# Nanobody substitutions against a Moraxella HMA domain-containing protein

The target is an HMA domain-containing protein from Moraxella.

Target sequence: MSVKTLVFGIDGMTCNACVNGVTKAIMAVDGVVSCEVSLDDALATVGFDDELTNELALKQAVADAGYEVD

Starting nanobody, numbered sequentially along the chain: QVQLQESGGGLVMTGGSLRLSCAVSGRASTVAVVAWFRQAPGKEREFVSGMNFLNGRTYSADSVKDRFTISRDKTKNTVYLQMNSLKPEDTAVYYCAADSWVSEDEIDRPEDYNYWGQGTQVTVSS

Predicted starting complex, target first:
């Protein structure tokens, strides 16, 4: 298992409920081992097993939840 | 979209010092790793030193680890390479590279980096 950590921006988070929604969407992806979402920085920091998922899948999960990925 | 610009290269005598700078602009807050690579004429690009921005750990190639130090000024979005005790074999074009993802122990592979600067020439004369 090789864990990689990805940082990407998220537009449209305005409250803690948005942060919780994004976090839930990311954590639901197979292979995610950690997720920190910062409202103040508008960033997600995601640890994942690159044998199970990838950058595109993680960003798509956020987009499918209704948030714009930078 | 991350942009990188190196500076600080030049001509220096054996035993001298230089400090290279890599200014990071654009979406700098999404950068997870910055590394320096160098390429001498007729050789492949090789890892020099790098920093994992998420945990602060630094890494250096064995050939430079006692002479070169990587550091960061977060307020200026700038990464530095302090090069001391320079040798003629350090002569190369030095590149900074960055990416938004990092593997903790695998920061020395140039193919893992999507953003590159234009390079700055370092020439160490006898």
């Amino acid at each position: 298992m090789s864990v990689k950590t990805l940082v990407f921006g998220i537009d449209g988070m305005t409250c803690n409920a948005c942060v919780n929604g994004v976090t839930k969407a990311i954590m639901a992806v197979d292979g995610v081992v950690s997720c920190e979402v910062s409202l103040d920085d508008a960033l997600a920091t995601v640890g994942f097993d690159d044998e199970l998922t990838n950058e595109l899948a993680l960003k798509q999960a956020v987009a499918d939840a209704g948030y714009e990925v930078d | 979209q991350v942009q990188l610009q190196e500076s600080g290269g030049g001509l220096v005598m054996t035993g001298g010092s230089l400090r290279l700078s890599c200014a990071v602009s654009g979406r700098a807050s999404t950068v997870a790793v910055v590394a320096w690579f160098r390429q001498a004429p007729g050789k492949e690009r090789e890892f020099v030193s790098g920093m994992n921005f998420l945990n602060g750990r630094t890494y250096s190639a064995d050939s430079v680890k006692d002479r070169f130090t990587i550091s960061r000024d977060k307020t200026k979005n700038t990464v530095y390479l302090q090069m001391n005790s320079l040798k003629p074999e350090d002569t190369a074009v030095y590149y900074c590279a960055a990416d938004s993802w990092v593997s903790e122990d695998e920061i020395d592979r140039p193919e893992d980096y999507n953003y590159w600067g234009q390079g700055t020439q370092v020439t160490v004369s006898s």

Binding has not been measured, and all structures and effects described here are computed predictions.

Round 1. S100E puts an acidic side chain into CDR3 of the starting nanobody, which serves as the first reference and is placed too uncertainly for any contacts to be assigned. The substitution is predicted to impair binding. The variant has no reliable placement either, so contacts cannot explain the loss.

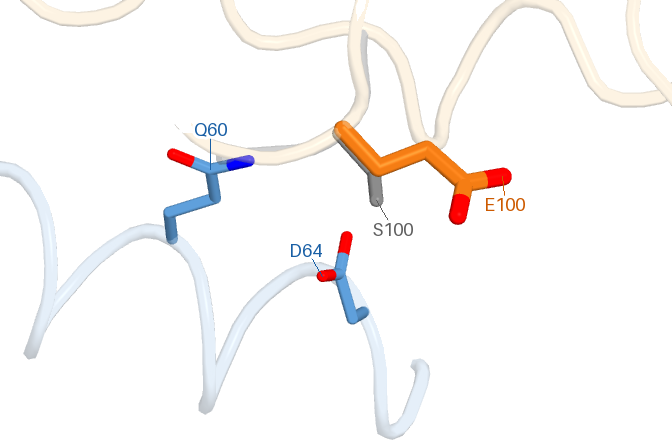
S100E near target Q60 and D64, with the old binder laid onto the new pose, the old side chain gray, the new one orange and target residues blue. These views use one predicted model apiece and draw its polar contacts as dashes; a bond that most other predictions lack is treated as absent in the text.

Round 2. R27K exchanges one positive side chain for another in CDR1, where R27 has no assignable partner. Predicted binding is essentially unchanged, and arginine stays. Keeping the charge may explain the tolerance, but the pose remains uncertain.

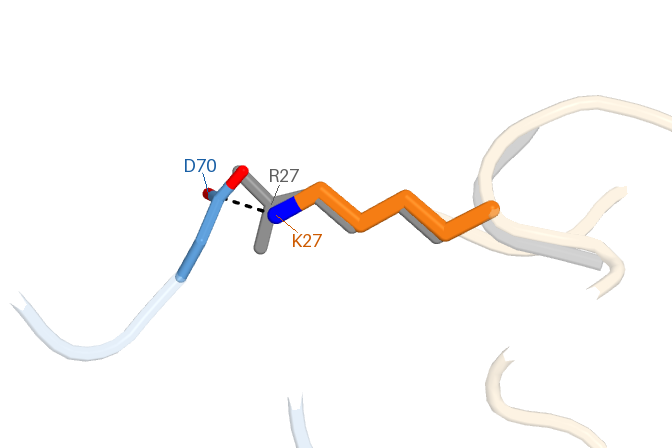
R27K shown with target D70.

Round 3. W101P replaces a CDR3 tryptophan whose contacts are unknown. The calculation disfavors it. No dependable pose emerges, though proline restricts the backbone and removes an amide hydrogen, either of which could hinder the loop.

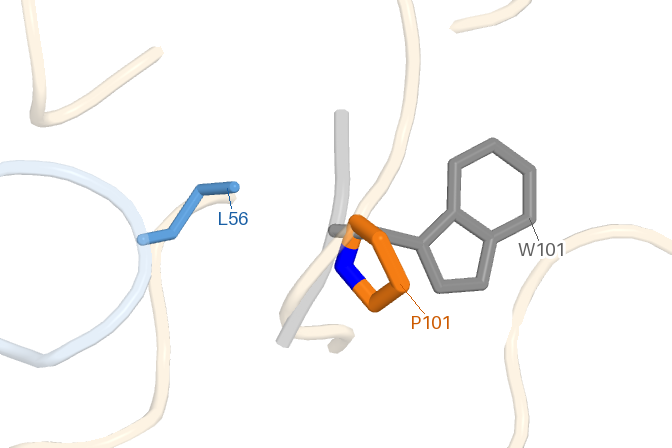
W101P and target L56, with the old binder superimposed on the new pose.

Round 4. T30Y swaps a small CDR1 threonine, also without defined contacts, for an aromatic residue. The prediction hardly moves, and threonine is retained. The nanobody still lacks a settled position, so this says little about how a ring fits here.

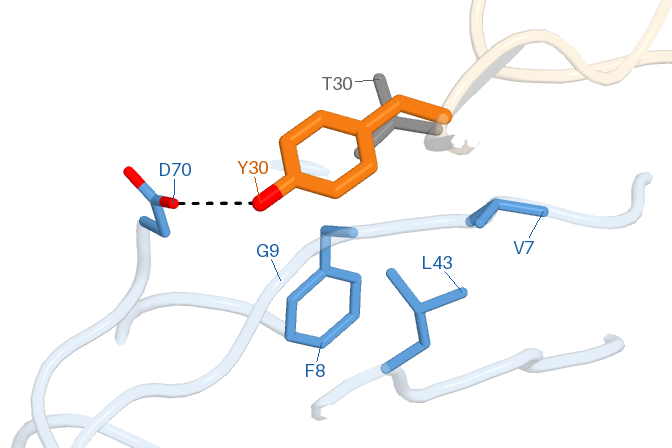
T30Y alongside target V7, F8, G9, L43 and D70.

Round 5. S103D adds a negative charge at a CDR3 serine with no established partner. Binding is predicted to suffer, leaving the starting design as the reference. With the complex still unresolved, no contact accounts for the result.

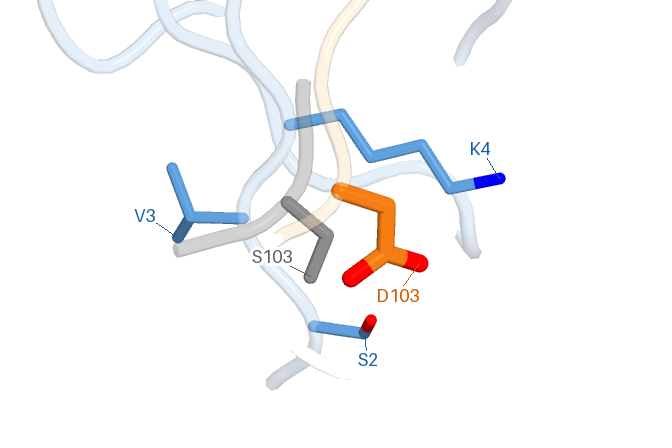
S103D with target S2, V3 and K4.

Round 6. S100N replaces the CDR3 serine, whose contacts are undefined, with a neutral amide. It is predicted to improve binding and becomes the reference. The nanobody now takes a credible pose, with the backbone of N100 hydrogen-bonded to that of V7 in a target strand. Serine has the same backbone groups, so asparagine may help by encouraging a loop shape that can pair with the strand.

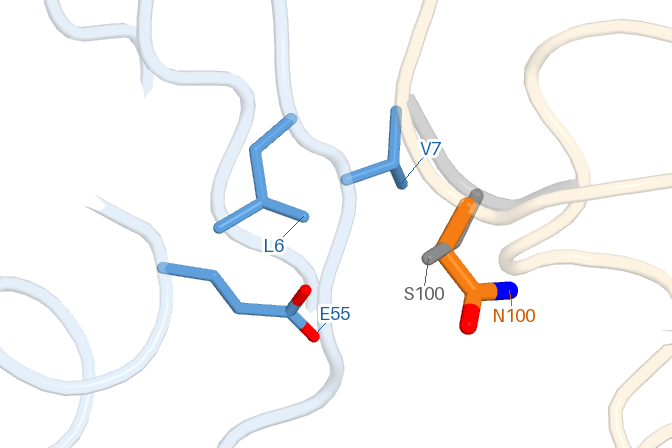
S100N with target L6, V7 and E55.

Round 7. S29R lengthens a CDR1 residue that only grazes target V7 and L43. The calculation has no clear preference, and serine stays. R29 makes a hydrogen bond to the backbone of target D41, but the cost of ordering a long, well-hydrated side chain may cancel the benefit.

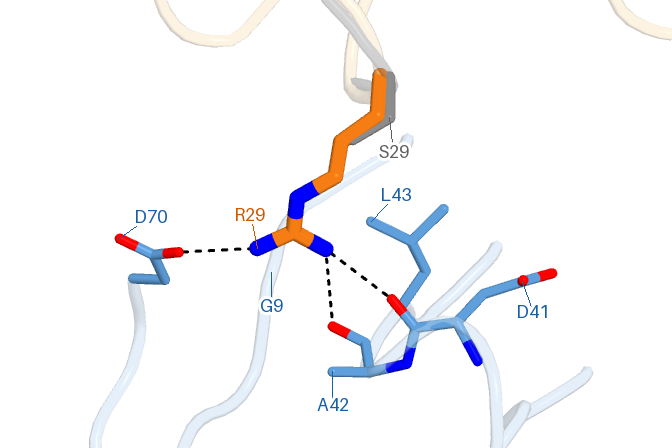
S29R among target G9, D41, A42, L43 and D70.

Round 8. A32T enlarges a CDR1 alanine in faint contact with target V7. It is strongly disfavored by the calculation and is dropped. The nanobody loses its defined placement, which suggests that the space beside V7 cannot take a branched, polar side chain, or that threonine distorts the loop.

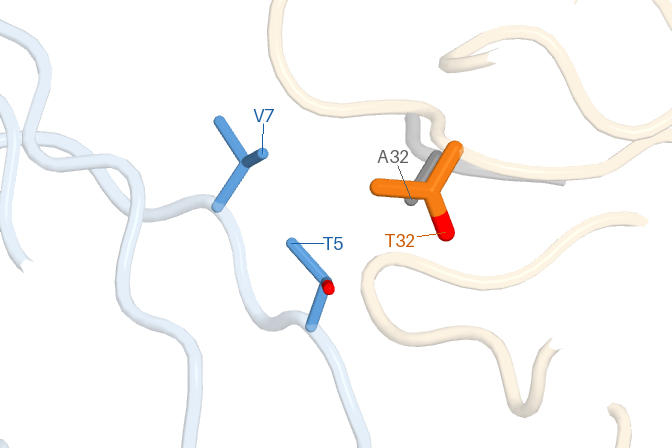
A32T beside target T5 and V7.

Round 9. R27D reverses the charge of the CDR1 arginine that lies against target D70. This is predicted to impair binding, so arginine is kept. The pose becomes uncertain, plausibly because two carboxylates would repel each other. That reading fits the neutral result for lysine, although lysine was tried before a pose was established.

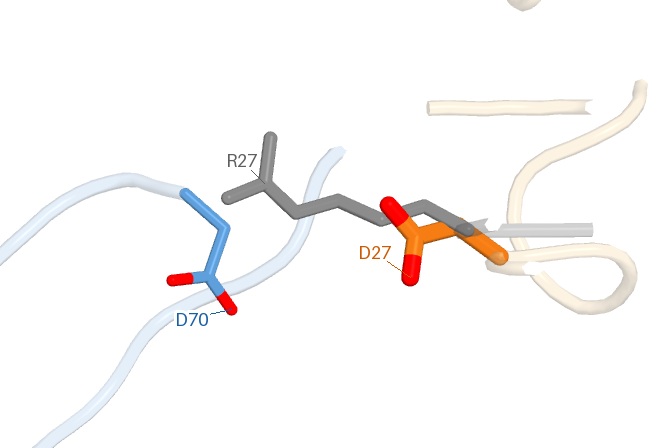
R27D shown with target D70.

Round 10. T30L puts a larger, nonpolar side chain in place of the CDR1 threonine resting on target F8. Predicted binding stays about level, and the reference is unchanged. L30 reaches both V7 and F8, and binder N100 gains a hydrogen bond to the V7 backbone. These additions bring no net advantage, for reasons the contacts do not reveal.

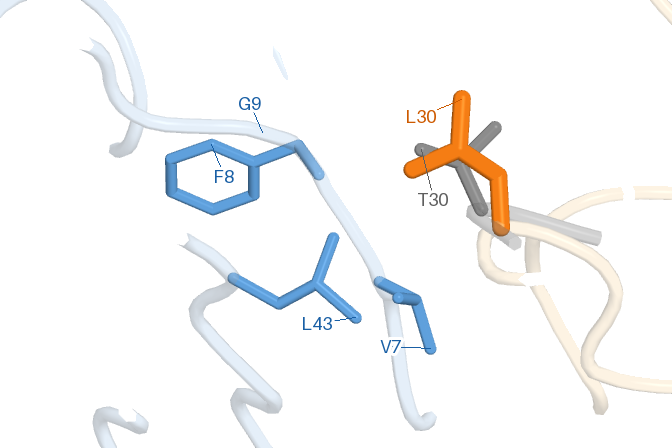
T30L with target V7, F8, G9 and L43.

Round 11. T30V changes the same threonine next to target F8, replacing its hydroxyl with a methyl group. The calculation favors this substitution, which joins S100N in the reference. V30 contacts target V7 and F8, while binder N100 gains a hydrogen bond to E55 in a target helix. Leucine reaches the same strand residues without benefit, so the gain may come from valine's compact, threonine-like shape or from the accompanying bond to E55.

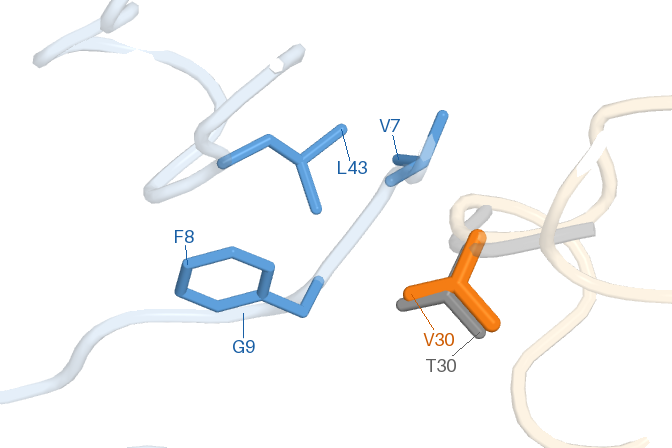
T30V with target V7, F8, G9 and L43.

Round 12. L54H alters the CDR2 leucine that sits against target T5 and V7. Predicted binding falls sharply, and leucine remains. The variant can no longer be placed reliably. The methyl groups of T5 and V7 probably suit an aliphatic partner much better than a flat, polar imidazole.

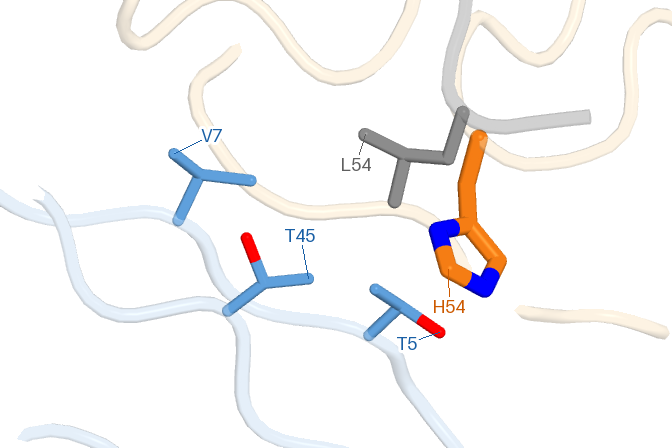
L54H near target T5, V7 and T45.

Round 13. V102I adds one carbon to a CDR3 valine whose backbone hydrogen-bonds to that of target T5. The substitution is disfavored and is not carried forward. I102 keeps the backbone bond, and binder S103 settles against target K4, so the contacts do not explain the loss. The extra bulk may make the paired backbones fit less comfortably.

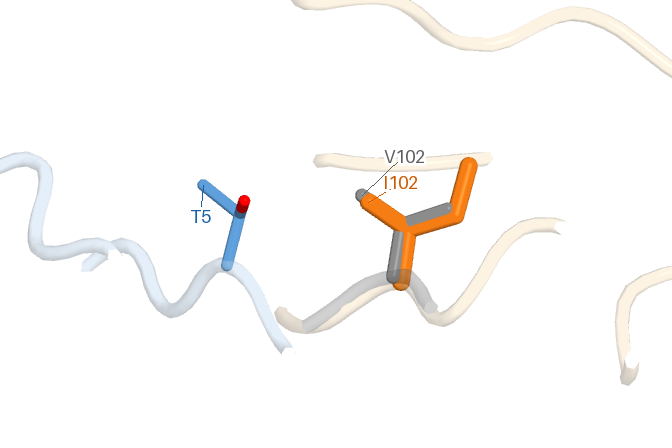
V102I beside target T5.

Round 14. S103D is tried again, now in a reference where the serine lightly brushes target S2, V3 and K4. It is predicted to impair binding severely, and serine is retained. D103 hydrogen-bonds to S2 and lies against K4, contacts that would ordinarily look helpful. Aspartate is disfavored in both backgrounds, perhaps because its charge is costly to withdraw from water or disturbs an already acidic CDR3.

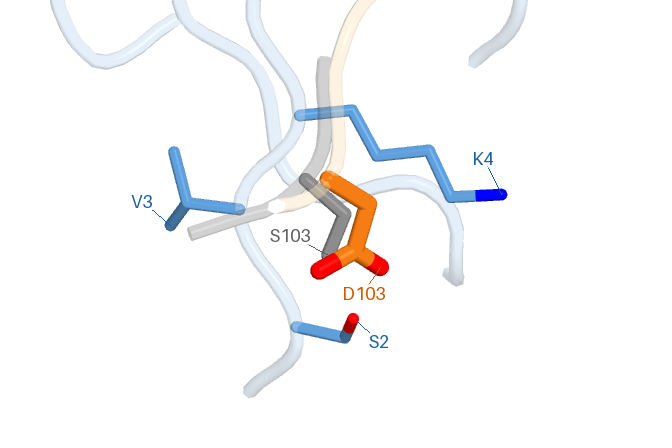
S103D alongside target S2, V3 and K4.

Round 15. N100W places a bulky indole where binder N100 pairs with the backbone of target V7 and hydrogen-bonds to target E55. The calculation strongly disfavors it, so asparagine stays. No trustworthy pose survives. Taken with the serine and glutamate results, this suggests a need for a modestly sized neutral amide, since tryptophan may crowd the site and glutamate would bring negative charge close to E55.

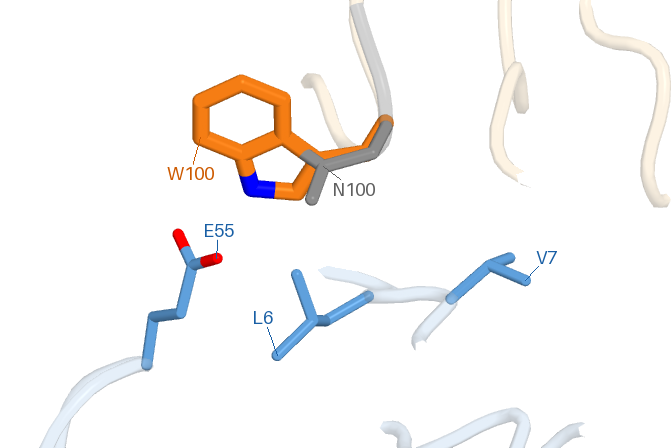
N100W with target L6, V7 and E55, the variant laid onto the earlier design's pose.

Round 16. V102H introduces a polar ring at the CDR3 valine that pairs with the backbone of target T5. A large loss of binding is predicted, and the reference keeps valine. The nanobody's placement becomes doubtful. Valine and isoleucine both favor extended backbones, which may explain why isoleucine preserves the pairing and histidine does more harm.

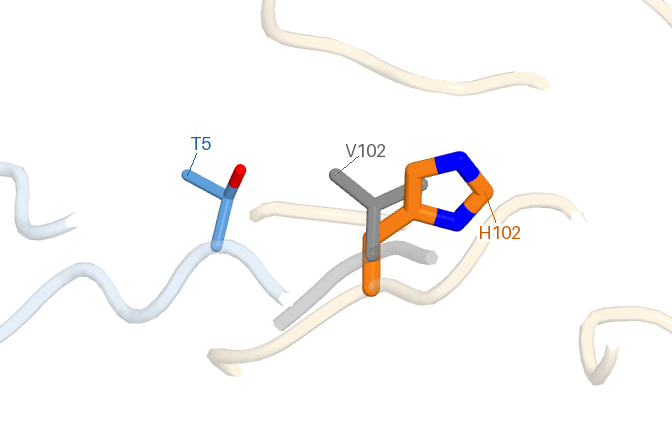
V102H beside target T5.

Round 17. W101I puts a smaller, branched side chain in place of the CDR3 tryptophan lying against target K4 and L6. It is predicted to improve binding greatly and enters the reference. I101 keeps both contacts and also meets target E55, while binder N100 gains a hydrogen bond to the target V7 backbone and binder S103 comes to rest against K4. Isoleucine probably lets the whole segment fit more closely along the target strand. Unlike proline, it suits an extended strand and retains its amide hydrogen.

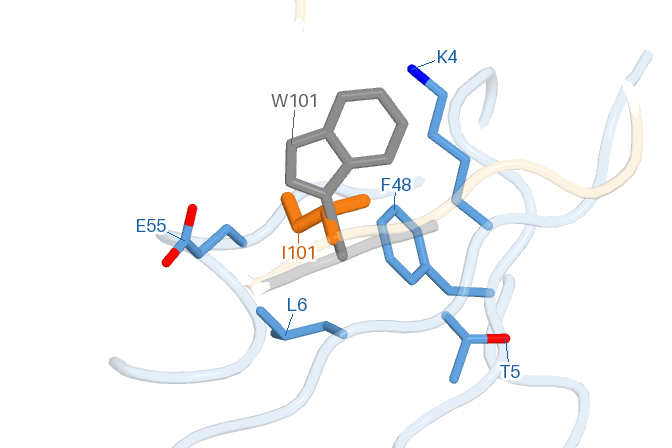
W101I among target K4, T5, L6, F48 and E55.

The best design overall carries T30V/S100N/W101I. It is predicted to bind far better than the starting nanobody, and its interface is modelled with confidence.

Final nanobody: QVQLQESGGGLVMTGGSLRLSCAVSGRASVVAVVAWFRQAPGKEREFVSGMNFLNGRTYSADSVKDRFTISRDKTKNTVYLQMNSLKPEDTAVYYCAADNIVSEDEIDRPEDYNYWGQGTQVTVSS

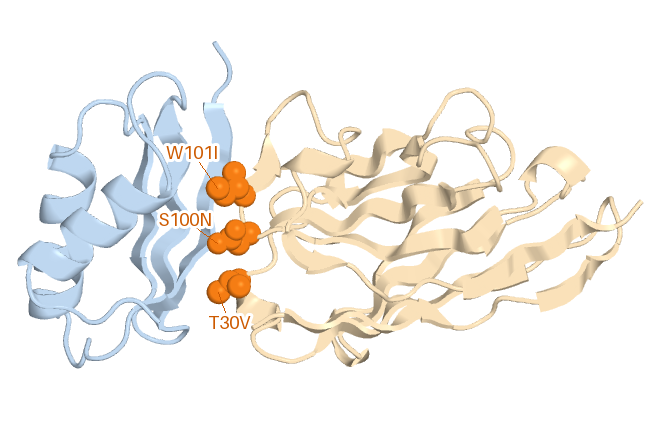
The whole final complex, with the target pale blue, the binder pale orange and the side chains of T30V/S100N/W101I as orange spheres.

The predictions favor a binder whose CDR3 runs along the target strand from K4 to V7, with backbone hydrogen bonds from binder N100 to target V7 and from binder V102 to target T5. Of the residues tried, position 100 does best with asparagine, which also bonds to target E55. Position 101 prefers a branched aliphatic isoleucine against target K4, L6 and E55, position 102 a compact valine, and position 103 a small, neutral serine beside K4.

Around that segment, the calculation favors aliphatic side chains, with binder V30 against target F8 and binder L54 against target T5 and V7. It also prefers a small alanine at binder position 32 and a positive residue at 27, where arginine forms a salt bridge with target D70 and a hydrogen bond to its backbone in the final model. The predictions argue against acidic residues at binder positions 27, 100 and 103, tryptophan at 100, proline at 101, histidine at 54, and added bulk at 32 or 102. Extra contacts alone are a poor guide, since several substitutions add them without improving predicted binding.